# Side-chain edits in a minibinder for Msm_1603

The target was the UPF0235 protein Msm_1603 from Methanobrevibacter: MSNKYLNAISSLDNNVFIDIEVSPNSNKFQISGFNEWRNRFEIRIKQVPQKGKANKEIVKELSKIFNCDVSISKGEKSSQKTIVCYNVSIDCILEKLSEIL

The starting design was a 76-residue minibinder: NDDFVTPRQLEQLAVSFERNAARAWRAGNEAFLARVIRQASDAIAWFFERKRREGRPDPELEAEYYRRLERIRRGQ

Here is the predicted structure of the unmutated complex.
């Protein structure tokens, strides 16, 4: 398990907050890497950033990947966002991220 | 699933912030307390910024959440 990921992840009970950076215009949705300079997970999305559409894609796809409810808690109109994953352990999140990355 | 934190989810998070802040204060864990305060401040600010942008400001509820945050900061 990588300690660097913990610079972008915090857990309060079973609510896990993840800092992300969104890159649009990809062929597919992808958790593509971890940016050590910004301490954010890089998320590629298919949509052009447009109010509501990019956020819906992010929430839908991350909910599937982490098998939990997901909301955007910060950064509605920004490429730098924070998501919250509900009712999930940080260990489950870290395990999934390690499998993907 | 909703794009953003709902009122019910905000209250769920607020209870968690309060519980974890109390733990951090009892343990003297300044770094953990700072993380709790940051997450709480961000969640409250963005929730109510969203409500203002939707034309549905709720200054009374917003003030209530900021009073709860202030208690967290003071260790109460």
């Amino acid at each position: 398990m990588s300690n660097k990921y913990l610079n972008a992840i915090s857990s309060l009970d079973n609510n896990v907050f993840i800092d992300i950076e969104v890159s649009p215009n990809s062929n597919k949705f992808q958790i593509s890497g971890f940016n050590e300079w910004r301490n954010r997970f890089e998320i590629r999305i298919k949509q052009v950033p447009q109010k509501g559409k990019a956020n819906k894609e992010i929430v839908k796809e991350l909910s599937k990947i982490f098998n939990c409810d997901v909301s955007i808690s910060k950064g509605e109109k920004s490429s730098q966002k924070t998501i919250v994953c509900y009712n999930v352990s940080i260990d489950c999140i870290l395990e999934k991220l390690s499998e993907i990355l | 699933n909703d794009d953003f934190v709902t009122p019910r989810q905000l209250e769920q998070l607020a209870v968690s912030f309060e519980r974890n802040a109390a733990r951090a204060w009892r343990a003297g864990n300044e770094a953990f307390l700072a993380r709790v305060i940051r997450q709480a401040s961000d969640a409250i600010a963005w929730f109510f910024e969203r409500k203002r942008r939707e034309g549905r400001p709720d200054p009374e509820l917003e003030a209530e959440y900021y009073r709860r945050l202030e208690r967290i900061r003071r260790g109460q």

Every structure and binding effect described here was computed, not measured.

## The N-terminal loop and the two helices

Round 1 tried F4H/R50K. The binder's loop residue Phe4 lay against target Asn55, Ile72 and Glu76, while Arg50 in helix 2 only grazed Glu76. The pair was predicted to make the binder less potent than the starting design, which remained the baseline (the best design so far). His4 made a backbone hydrogen bond to target Ser71 but lost the phenyl ring's packing, a possible cause. Lys50 stayed peripheral.

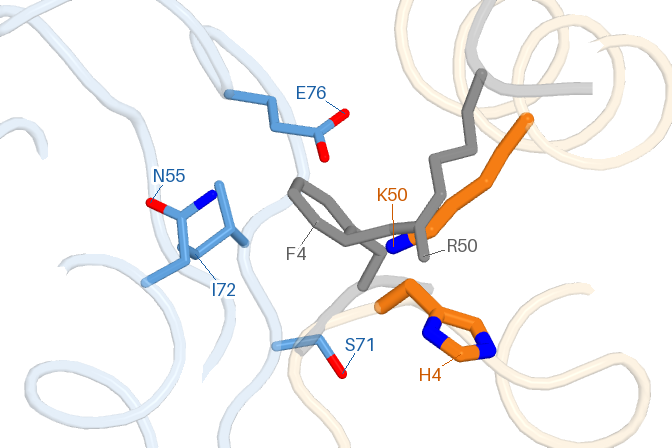
F4H/R50K beside target Asn55, Ser71, Ile72 and Glu76, with old side chains gray, new ones orange and target residues blue. The close-ups each come from a single predicted structure, whose polar contacts are dashed; some don't hold up in repeat predictions, and the text doesn't count them.

Round 2 tested N20D/D42T. Asn20 in helix 1 touched target Leu12 and hydrogen-bonded to Asp13; Asp42 in helix 2 formed a salt bridge with target Lys74. With both edits, the complex was expected to be far less stable. No reliable binding geometry emerged. A carboxylate beside Asp13 and a lost salt bridge were both plausible causes.

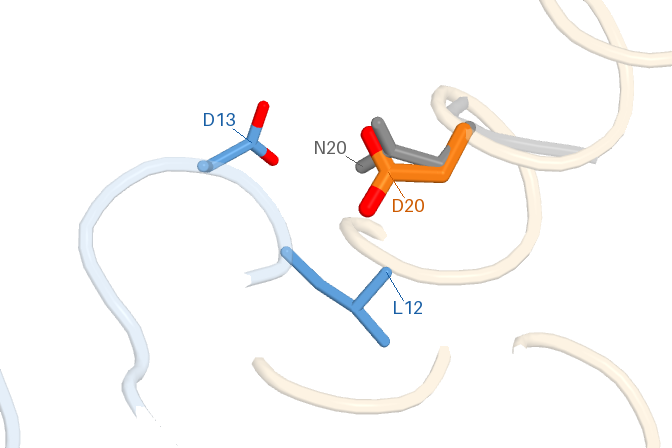
N20D overlaid on the baseline pose, near target Leu12 and Asp13.

Round 3 put Q12F/L13A into helix 1, where Gln12 hydrogen-bonded to target Asn15 and Leu13 nestled against target Asn15, Phe17 and Tyr86. The change hurt predicted binding badly, leaving the binder's placement uncertain. Phenylalanine cannot supply that hydrogen bond and alanine fills little space, so either could have contributed.

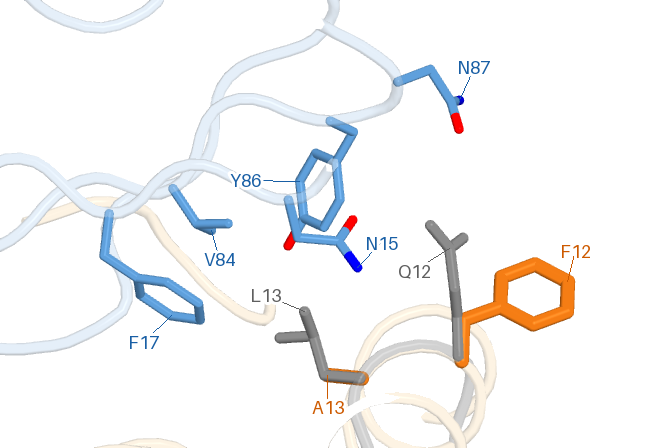
Q12F/L13A overlaid on the baseline pose, near target Asn15, Phe17 and Tyr86.

Round 4 introduced D3N/Q9F. Loop residue Asp3 contacted target Asn55, Lys56 and the Ile72 backbone; Gln9 in helix 1 hydrogen-bonded to target Ser71 and Tyr86. Modelled binding was much weaker than the baseline's. No dependable pose was found, perhaps because the glutamine's hydrogen bonds were gone.

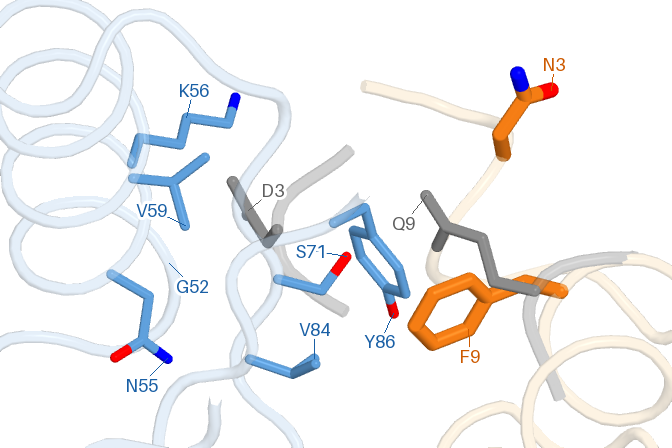
D3N/Q9F overlaid on the baseline pose, near target Asn55, Lys56, Ser71 and Tyr86.

## Helix 2 across the target's strands

Round 5 combined V5E/W46Y. Loop residue Val5 rested on target Ser73, and Trp46 in helix 2 on target Lys74 and Gly75. The pair was predicted to render the binder more potent and became the baseline. Glu5 held no lasting contact, but Tyr46 lay along target Ile72, Ser73 and Lys74 and hydrogen-bonded to Glu76, suggesting that a polar tip suited this stretch.

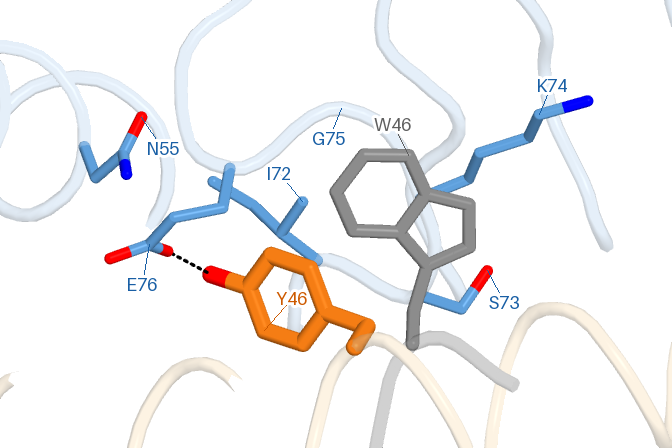
W46Y beside target residues Ile72 through Glu76.

Round 6 applied Y46Q, replacing that ring and its hydroxyl bond to target Glu76. The computed complex was far less stable. The binder could not be placed reliably, so in this sequence it may have depended on the tyrosine.

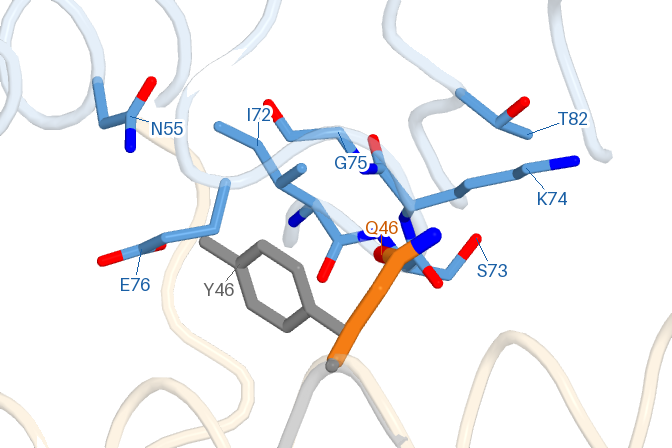
Y46Q overlaid on the baseline pose, near target Ile72 through Glu76.

Round 7 reverted the same tyrosine with Y46W, leaving V5E as the only difference from the start. The change greatly hurt predicted binding and gave no trustworthy pose. This pointed to Tyr46, rather than Glu5 alone, as the source of round 5's gain.

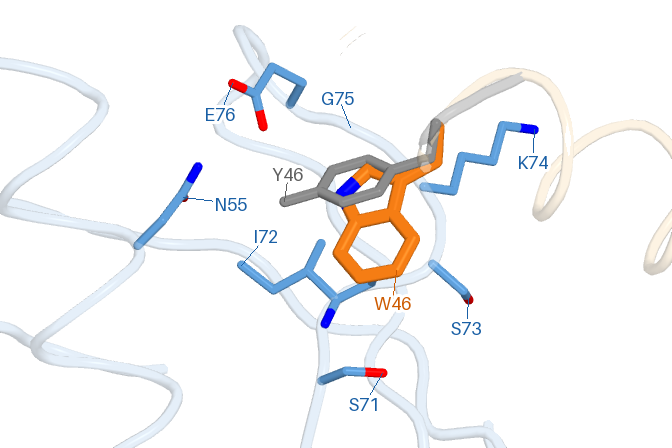
Y46W overlaid on the baseline pose, near target Ser71 through Glu76.

Round 8 made Q39L in helix 2, where Gln39 hydrogen-bonded to target Ser10 and touched target Phe17. Predicted binding was stronger, and the edit was kept. Leu39 pressed against both Leu12 and Phe17 of the target. Covering this hydrophobic patch was probably worth more than the hydrogen bond, which water could replace.

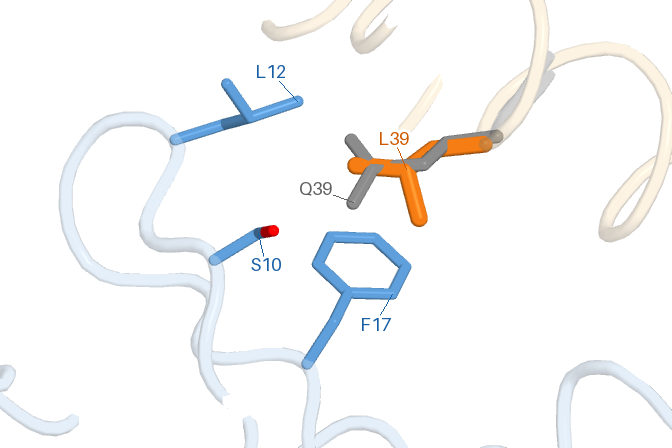
Q39L beside target Ser10, Leu12 and Phe17.

Round 9 repeated Y46Q, now with Leu39 present, again removing the ring from target Ile72, Ser73, Lys74 and Glu76. This time the binder was predicted to be more potent, and Gln46 joined the baseline. It hydrogen-bonded to the target backbone at Gly75 and Glu76, while binder Arg50 gained a salt bridge to Glu76. Leu39 may have anchored the helix enough for a smaller, polar residue to pay off: an edit's value can depend on the rest of the sequence.

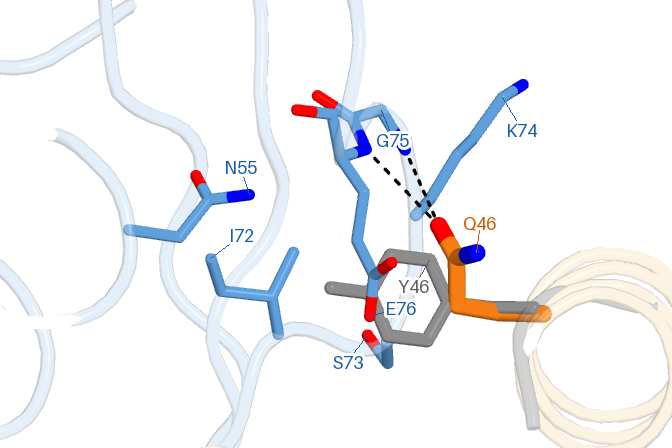
Y46Q beside target Ser73, Gly75 and Glu76.

## The loop's acidic residues

Round 10 tried D2W, replacing an aspartate that formed a salt bridge with target Lys56. The complex was expected to be much less stable. No convincing pose remained; the lost charge pair or the indole's bulk might have been responsible in this background.

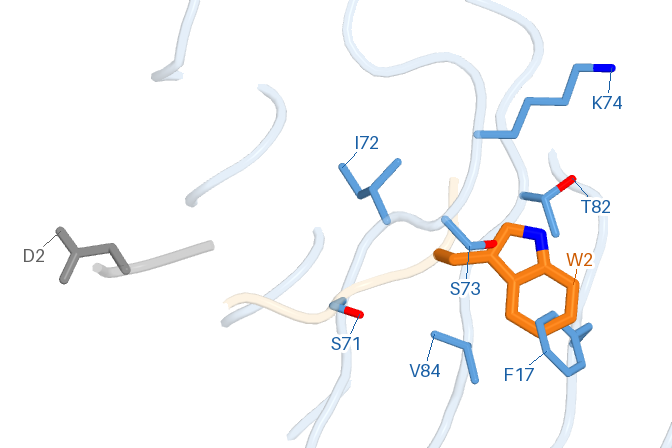
D2W overlaid on the baseline pose, with target Phe17 and Ser71 through Lys74.

Round 11 used E5D to shorten a glutamate that skimmed target Ser71, Ile72 and Tyr86. The change was neutral for predicted binding and was not kept. Asp5 settled against Ser71, apparently offering little more than the longer acid.

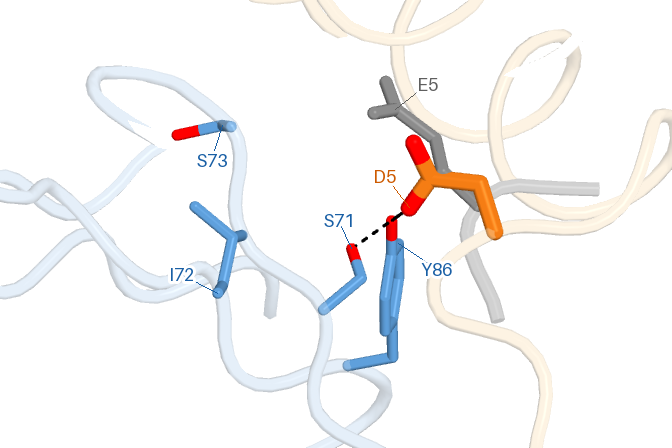
E5D beside target Ser71, Ile72, Ser73 and Tyr86.

## Around target Leu12 and Asp13

Round 12 tested N20M, removing the amide that touched target Leu12 and hydrogen-bonded to Asp13. Modelled binding was far weaker than the baseline's. The binder adopted a different pose, with Met20 against target Ser71, suggesting that Asn20 helped position helix 1.

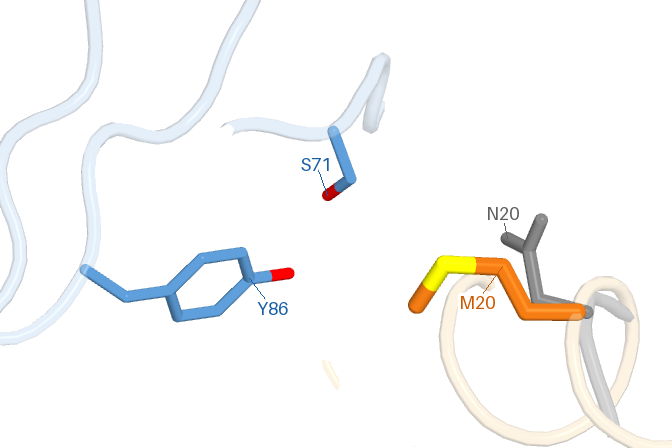
N20M near target Ser71 and Tyr86, with the earlier binder overlaid on the variant's pose.

Round 13 made L39M at the leucine covering target Leu12 and Phe17. It was predicted to leave the binder far less potent. Met39 kept both partners and also reached target Ser10, so the contacts did not explain the drop. Methionine's greater flexibility was one possibility.

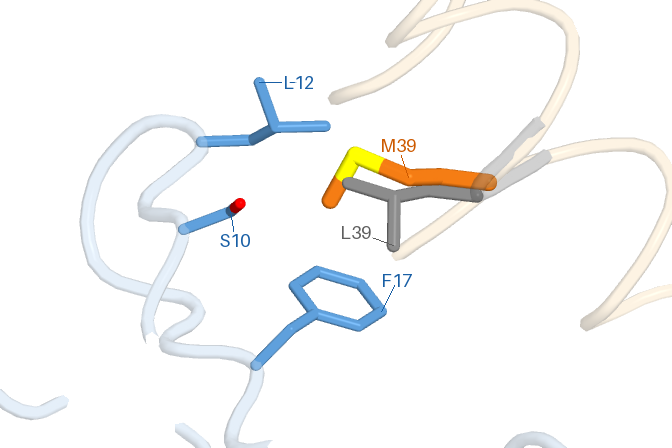
L39M beside target Ser10, Leu12 and Phe17.

Round 14 combined S16K/R53N. Ser16 in helix 1 hydrogen-bonded to target Asp13 and the Leu12 backbone; Arg53 in helix 2 paired with target Glu76, near the like-charged Lys77. The computed complex was far less stable, with no well-defined arrangement. Lysine may have crowded the serine's site, or the missing salt bridge may have mattered.

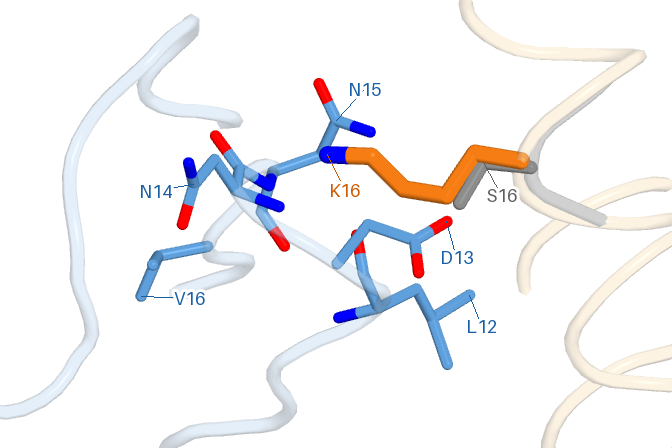
S16K overlaid on the baseline pose, near target Leu12, Asp13 and Asn15.

## Loop and helix contacts along the sheet

Round 15 introduced N1S/E5M in the loop. Asn1 had no persistent partner, and Glu5 only brushed target Ser71, Ile72 and Tyr86. The change helped predicted binding, and both edits were carried forward. Ser1 remained free, Met5 leaned on target Ser73, and binder Gln9 regained its hydrogen bond to target Ser71. Nonpolar packing was a plausible reason, though neither edit was tested alone.

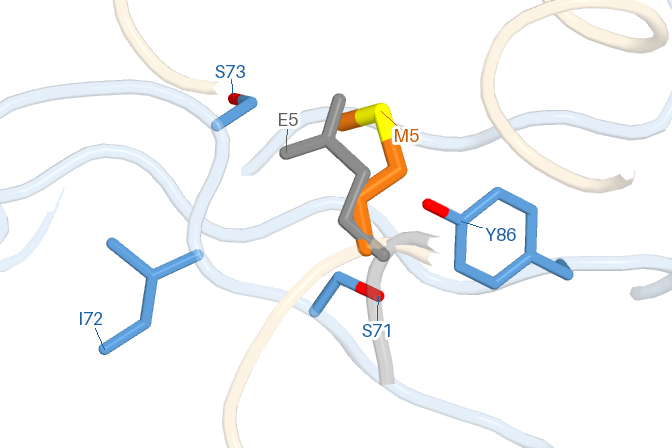
E5M beside target Ser71, Ile72, Ser73 and Tyr86.

Round 16 placed L13V/R23Y in helix 1. Leu13 contacted target Asn15, Phe17, Val84 and Tyr86, while Arg23 scarcely reached target Asp13. Predicted binding was about the same, so the baseline stood. Val13 kept only Asn15 and Phe17, and Tyr23 found no steady partner. Renewed contacts between the binder's loop and target Ile72 may have compensated.

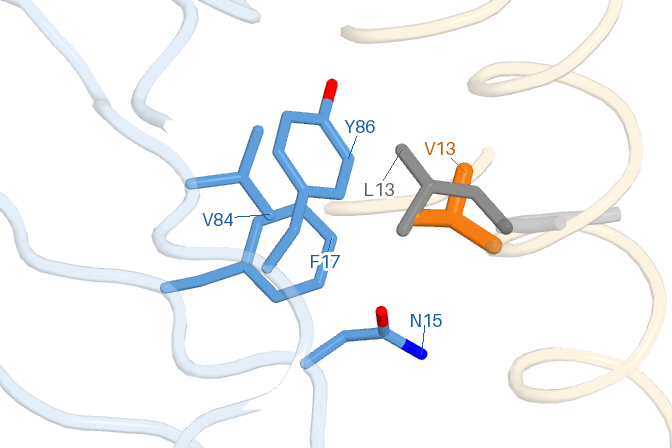
L13V beside target Asn15, Phe17, Val84 and Tyr86.

Round 17 tried N20R/L39K. Both old residues touched target Leu12, with Asn20 also holding target Asp13 and Leu39 covering target Phe17. The pair was predicted to make the binder much less potent. Its placement was unresolved, plausibly because long, charged side chains suited the hydrophobic patch poorly.

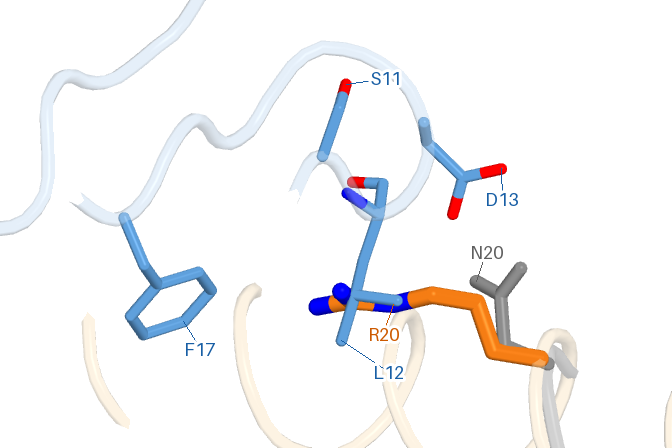
N20R overlaid on the baseline pose, near target Leu12, Asp13 and Phe17.

Round 18 combined D2Y/Q46L. In this baseline Asp2 merely grazed target Val59, while Gln46 hydrogen-bonded to target Gly75 and Glu76. The complex was expected to be about as stable as before, and the edits were not kept. Tyr2 stayed marginal, and Leu46 lay against target Ile72, Ser73 and Glu76, where packing perhaps offset the lost hydrogen bonds.

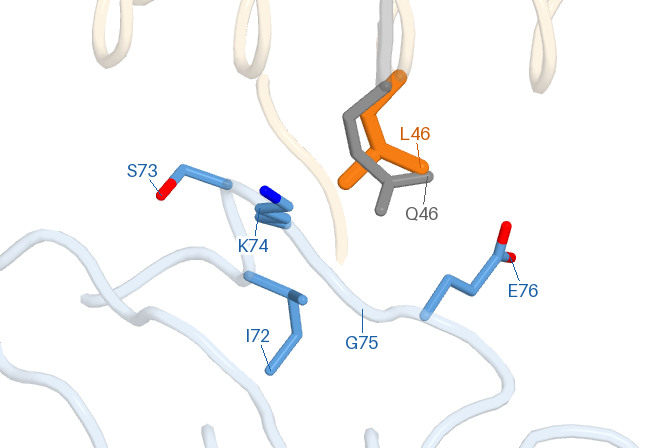
Q46L beside target residues Ile72 through Glu76.

## The whole interface

The best design, from round 15, carried N1S/V5M/Q39L/W46Q and was predicted to bind far better than the start: SDDFMTPRQLEQLAVSFERNAARAWRAGNEAFLARVIRLASDAIAQFFERKRREGRPDPELEAEYYRRLERIRRGQ

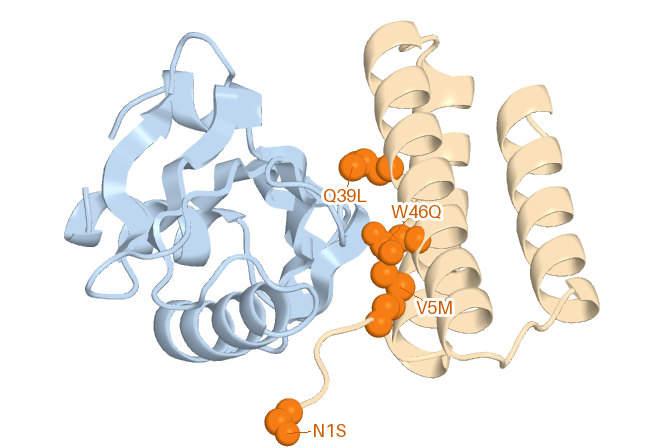
The final complex, with the target pale blue, the binder pale orange and side chains that differ from the start as orange spheres.

The predictions favored hydrophobic cover for target Leu12 and Phe17, supplied by binder Leu13, Phe17, Phe32 and Leu39. At position 39, leucine outperformed both glutamine and methionine. Around this patch they favored keeping the binder's polar contacts: Ser16, Arg19 and Asn20 facing target Asp13, Gln9 facing target Ser71, and Gln12 facing target Asn15.

Along helix 2, the preferred design paired Asp42 with target Lys74, and Arg50 and Arg53 with target Glu76. Binder position 46 favored a hydrogen-bonding side chain, tyrosine before Leu39 was present and glutamine afterward, although leucine held level alongside D2Y. In the loop, Met5 together with Ser1 was preferred to the earlier glutamate and asparagine.

The predictions argued against methionine at binder position 20 or 39 and tryptophan at position 2. Less certainly, since those edits came in pairs, they also disfavored new charges beside the hydrophobic patch, aromatic rings replacing Gln9 or Gln12, and cutting Leu13 back to alanine.